Target, the ATP-dependent Clp protease adapter protein ClpS from Rhodobacterales: MALPLGNTRSMLSNVTLMADRKDNDDNDVGVALDVKPKTKRPPLYKVMILNDDFTPMEFVVMVLERFFGMSHAQSFELMLTVHKKGLAVVGVYSHEIAETKVAQVMDFAQRHQHPLQCTMEKE

Starting binder, an 84-residue minibinder: SIEEKIEELKILKVEEHKKGKPIELTIMFLKRDLEKEENSKKPDKKEIKRLKKEIKSAEEKYRLNQKAIKKLEGKIKYLESLLS

The site on ClpS combines a loop running from D52 to P56, a largely hydrophobic helical surface (M57, E58, V61, F76, E77, M79, L80 and H83), and L3 near the N-terminus. The starting binder meets it with its first helix: residues 14 to 21 lie mainly along the loop, and residues 24 to 32 against the helices. All structures and effects described here are a model's predictions, plausible but untested by experiment.

The first design swaps F to L at position 29, where the binder's phenylalanine rests against target F76 and L80. It scores far above the start and becomes the current lead. Leucine keeps both contacts while the binder shifts: its K21 gains target F54 and leaves M57, its H17 leaves D53, and its L25 leaves L80. A smaller side chain that is still hydrophobic probably lets the helix settle more comfortably.

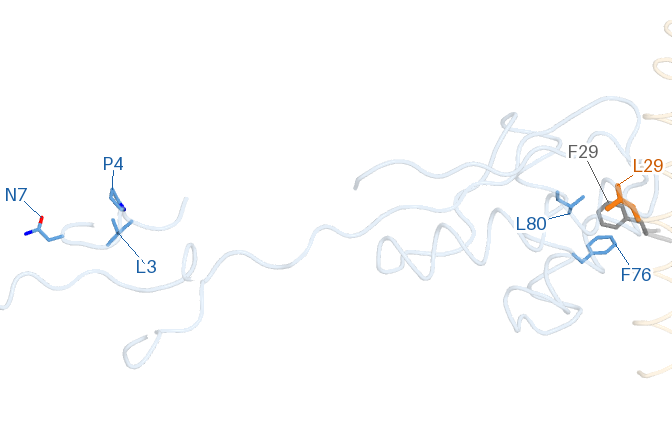
F to L at position 29 near target F76 and L80, with the old side chain gray, the new one orange and target residues blue. Only one of the repeated predictions is pictured each time, with dashes for its possible hydrogen bonds; only those that persist from model to model count as bonds in the text.

The next design pairs L to I at position 25 with M to F at position 28. Binder L25 touches target M57, and M28 lies among M57, E58 and F76. Computed binding goes down sharply, and both swaps are dropped. The model finds no reliable placement for the binder. Branching near the backbone at 25 or a rigid ring at 28 could each spoil the fit, but their effects cannot be separated.

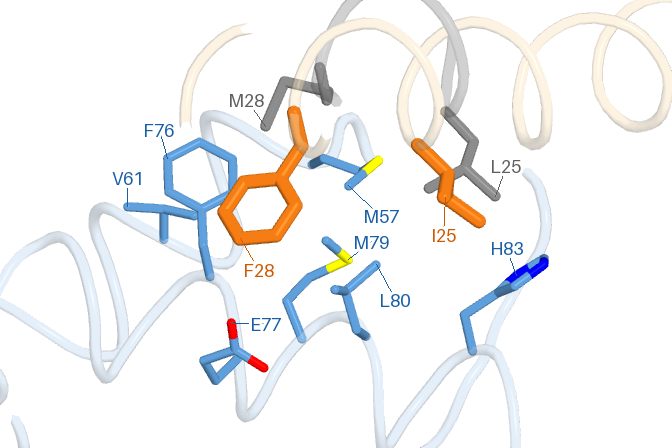
L to I at position 25 and M to F at position 28, with target M57, F76, M79 and L80.

K to V at position 21 replaces a lysine that lies against target D53 and F54 and hydrogen-bonds to the backbone of T55. This design is far inferior to the current lead by the score, and its binding mode is uncertain. Valine has neither the reach nor the amino group to make that bond, which probably helps anchor the helix.

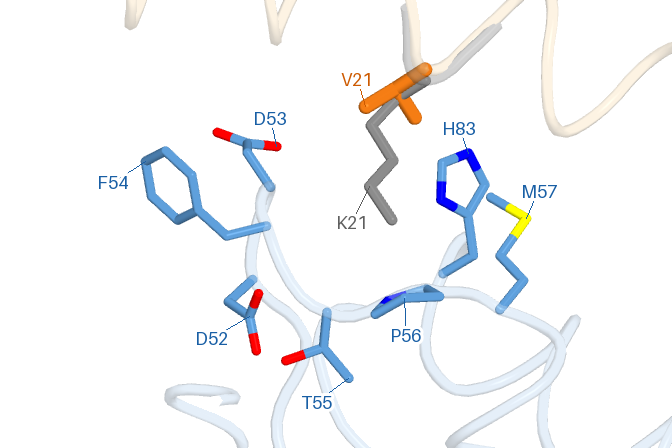
K to V at position 21, overlaid on the earlier pose, beside target D53, F54 and T55.

K to E at position 36 reverses a charge further along the first helix, where the lysine has no lasting contact with ClpS. The score is essentially unchanged, and the lead keeps K36. Glutamate also stays clear of the target, so the charge here seems to matter little.

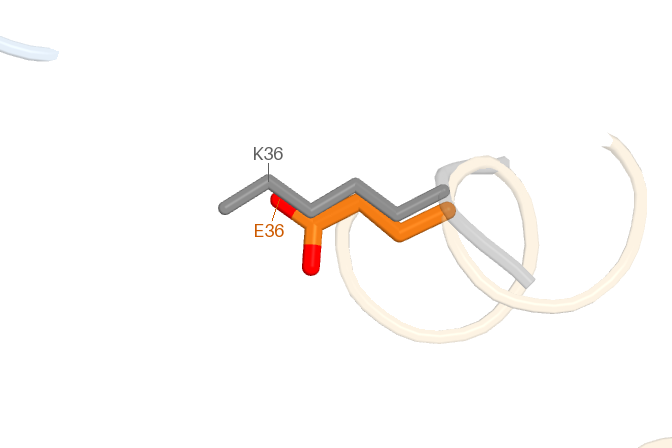
K to E at position 36, with no target residue close enough to show.

Two swaps follow together: K to Y at position 13 in the first helix, and E to K at position 59 in the second. Neither original residue consistently touches the target. The design outperforms the current lead in silico, and both swaps are carried forward. Binder Y13 grazes target F54, K59 makes no stable contact, and E24 now also meets target P56. The added aromatic contact may help, as may the altered surface charge, but neither swap is tested alone.

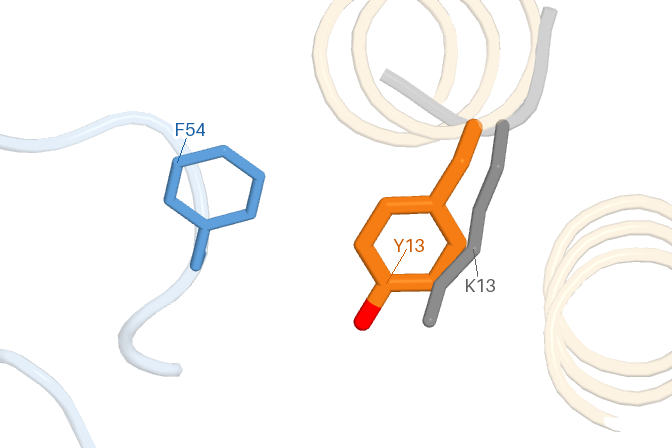
K to Y at position 13, next to target F54.

K to W at position 21 exchanges the lysine, now touching target D53 and bonded to the T55 backbone, for a large aromatic residue. The swap is predicted to impair binding severely and is discarded. No dependable pose emerges. Since both valine and tryptophan fare badly, the position appears to need lysine's slender reach and its positive, hydrogen-bonding tip near the acidic loop.

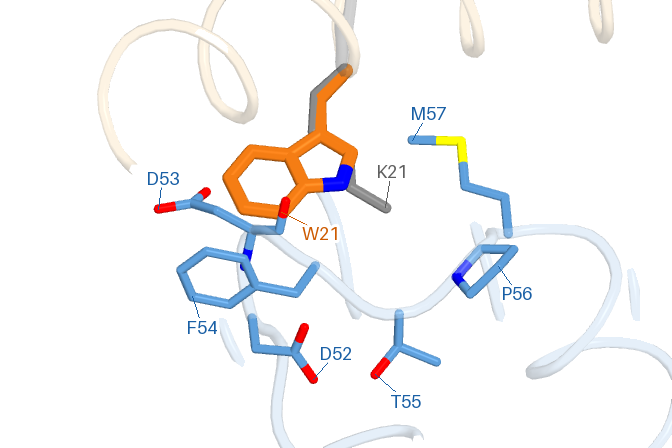
K to W at position 21, overlaid on the earlier pose, beside target D53, F54 and T55.

G to A at position 74 alters a residue of the binder's second helix that lies away from ClpS. Computed binding goes up, making this design the current lead. Alanine adds no target contact, so the interface does not explain the gain. It favors helices more than glycine does and may steady the binder's fold.

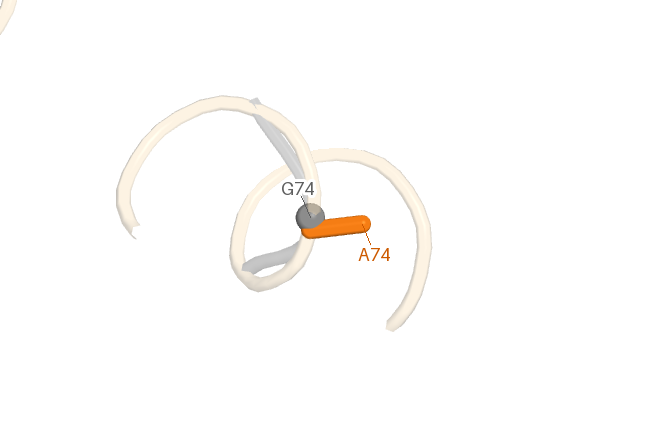
G to A at position 74, with the earlier binder overlaid on the new pose and no target residue in range.

L to D at position 29 puts an acid in place of the leucine that sits against target F76. The design scores far below the current lead. Aspartate only brushes F76 and L80, and binder E24 loses its contact with P56. A short, charged side chain is probably a poor partner for this nonpolar patch.

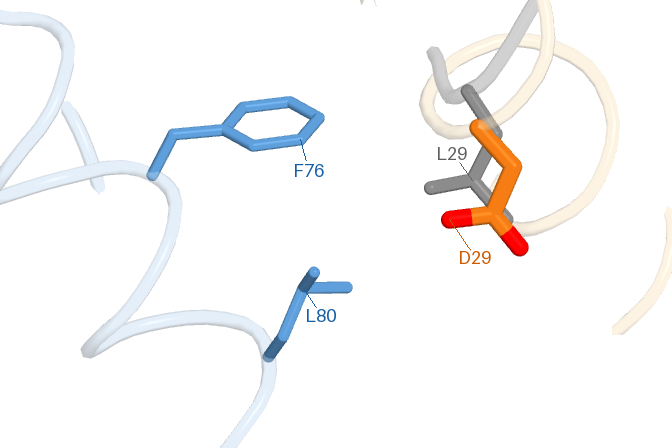
L to D at position 29, facing target F76 and L80.

Another design combines K to S at position 10 with M to I at position 28. Binder K10 touches target L3, while M28 reaches M57, E58, F76 and M79. It underperforms the current lead in silico, and neither swap is kept. The binder shifts, serine loses L3, and isoleucine retains only M57 and F76. The shorter reach at 28 is a plausible cause, though the swap at 10 may contribute.

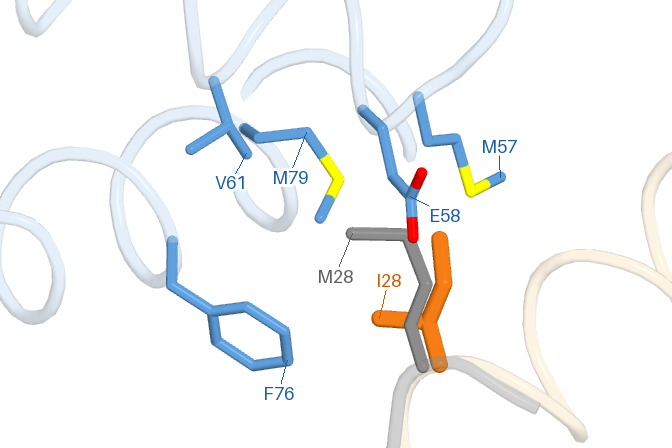
M to I at position 28, among target M57, E58, F76 and M79.

H to K at position 17 comes with L to I at position 25. The binder's histidine lies against target F54, and its leucine against M57. By the score, the pair is greatly inferior to the current lead, and the model cannot settle on a pose. Both designs containing I25 fare badly, which casts suspicion on it, but each carries another interface swap that could be responsible.

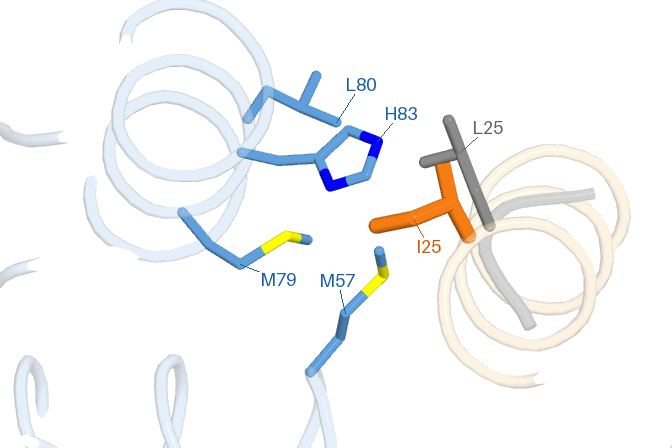
L to I at position 25, overlaid on the earlier pose, near target M57, M79 and L80.

M to Y at position 28 changes only the methionine nestled among target M57, E58, F76 and M79. Computed binding falls steeply, so methionine stays. Tyrosine keeps M57, E58 and F76 and adds a hydrogen bond to the E58 backbone, but it loses M79. Together with the phenylalanine and isoleucine designs, this suggests a pocket best filled by a flexible, unbranched chain, for which an extra hydrogen bond is no substitute.

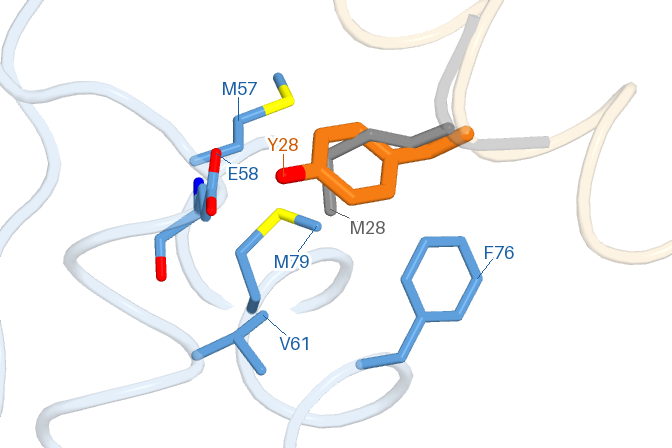
M to Y at position 28, among target M57, E58, F76 and M79.

K to P at position 10 removes the lysine that touches target L3. The design scores level with the current lead and is not adopted. Proline makes no lasting target contact, so the L3 contact looks dispensable. That points to I28, more than S10, as the likely liability in the earlier pair.

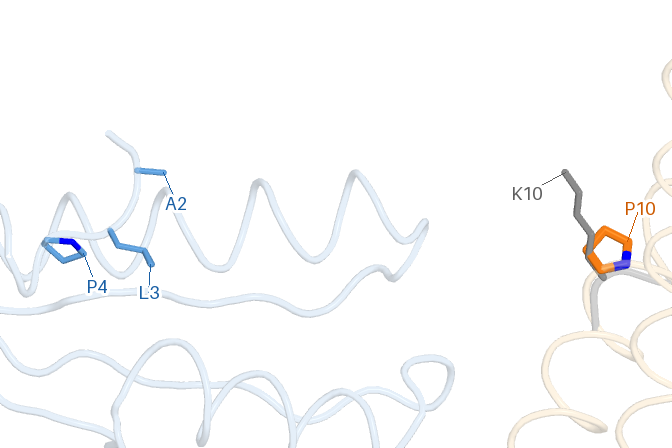
K to P at position 10, near target A2, L3 and P4.

H to Y at position 17 enlarges the ring that rests on target F54. This design underperforms the current lead by a wide margin in silico. Tyrosine still touches F54, but the binder moves. The contacts give no clear explanation, though the longer side chain may push the helix out of its preferred position.

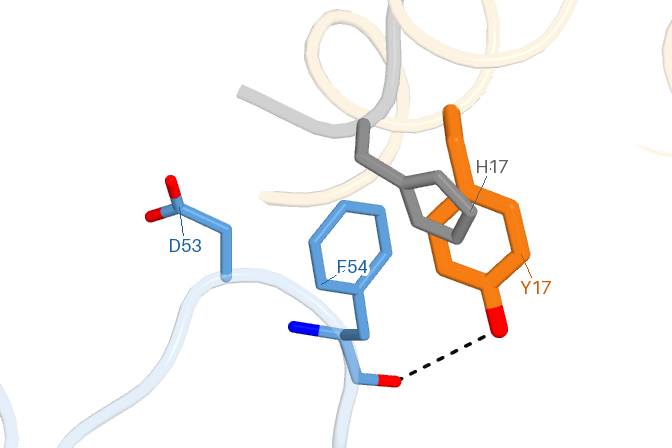
H to Y at position 17, beside target D53 and F54.

E to F at position 24 replaces a glutamate that lies against target P56 and M57 and hydrogen-bonds to the M57 backbone. The design scores well below the current lead, with no trustworthy pose. The carboxylate probably accepts its bond from an exposed backbone NH at the start of a target helix, which phenylalanine cannot do.

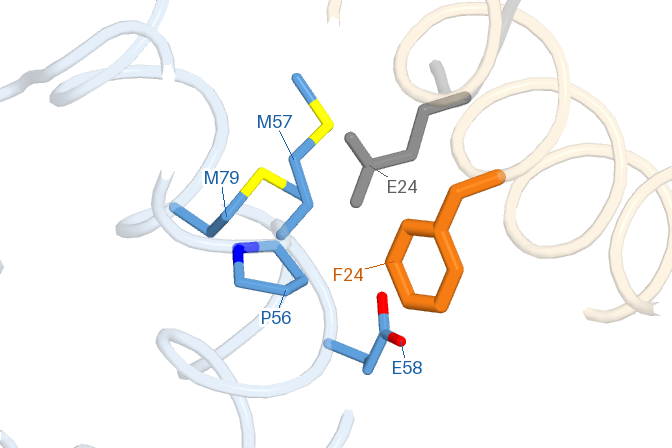
E to F at position 24, near target P56, M57 and E58.

E to K at position 24 reverses the charge of that same glutamate, the partner of P56 and M57. The swap is predicted to impair binding greatly, and E24 remains. Again the binder has no well-defined placement. Lysine is long and polar but donates hydrogen bonds, which supports the inference that this spot needs an acceptor.

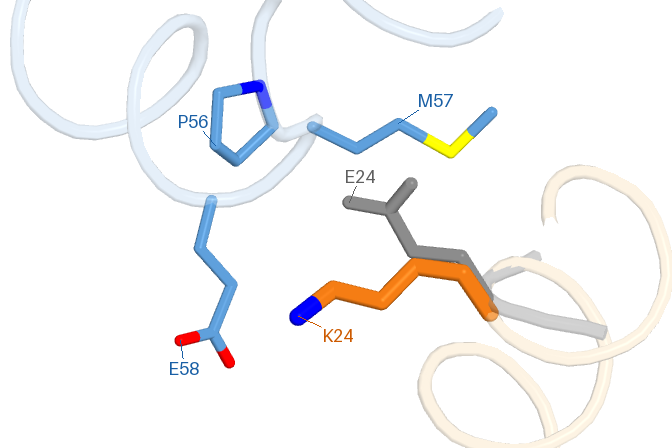
E to K at position 24, overlaid on the earlier pose, near target P56, M57 and E58.

L to G at position 29 strips away the side chain that touches target F76. Computed binding drops heavily, and leucine is retained. Glycine makes no stable contact, and the binder shifts, with its K21 gaining M57 and its E24 losing P56. Glycine may also loosen the helix. Across phenylalanine, leucine, aspartate and glycine, the position seems to prefer a medium-sized hydrophobic residue.

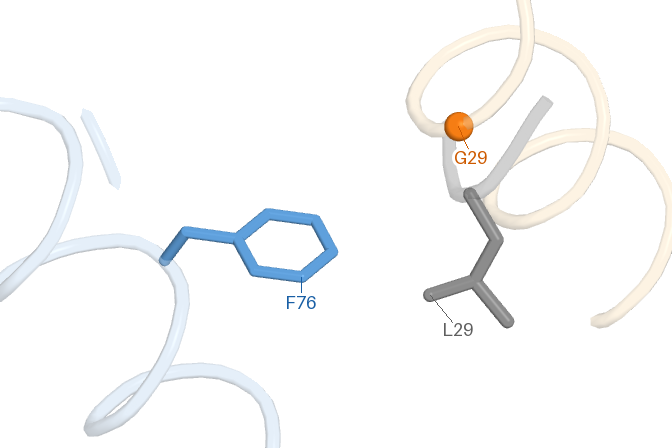
L to G at position 29, opposite target F76.

The best design overall carries F to L at position 29, K to Y at position 13, E to K at position 59 and G to A at position 74. It scores far above the start, and its interface is predicted with confidence.

Final binder: SIEEKIEELKILYVEEHKKGKPIELTIMLLKRDLEKEENSKKPDKKEIKRLKKEIKSAKEKYRLNQKAIKKLEAKIKYLESLLS

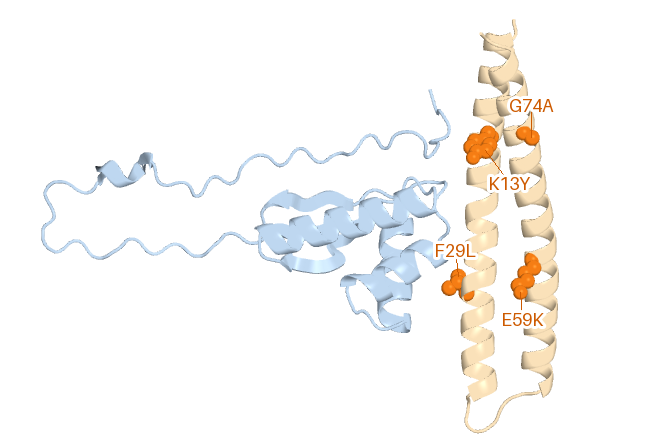
The final complex, with the target pale blue, the binder pale orange and side chains that differ from the start as orange spheres.

The predictions favor a binder helix with polar anchors to the ClpS backbone and closely fitted hydrophobic residues beside them. The anchors are a lysine at 21, bonded to target T55, and a glutamate at 24, bonded to target M57. The hydrophobic surface favors a flexible methionine at 28, reaching target M57, F76 and M79, and a leucine at 29 against F76. Binder L25 on target M57 is worth keeping, though it is never varied alone. Target F54 is met by binder Y13, V14 and H17, with the compact histidine preferred over tyrosine at 17. Binder K18 lies against target D53, and R32 touches F76 and forms a salt bridge with E77, but neither is varied. Positions 10 and 36 look tolerant, and alanine is preferred to glycine at 74, away from the interface. The predictions argue against losing either backbone hydrogen bond, against rings or branching near the backbone at 28, and against an acid, a glycine or a bulky ring at 29.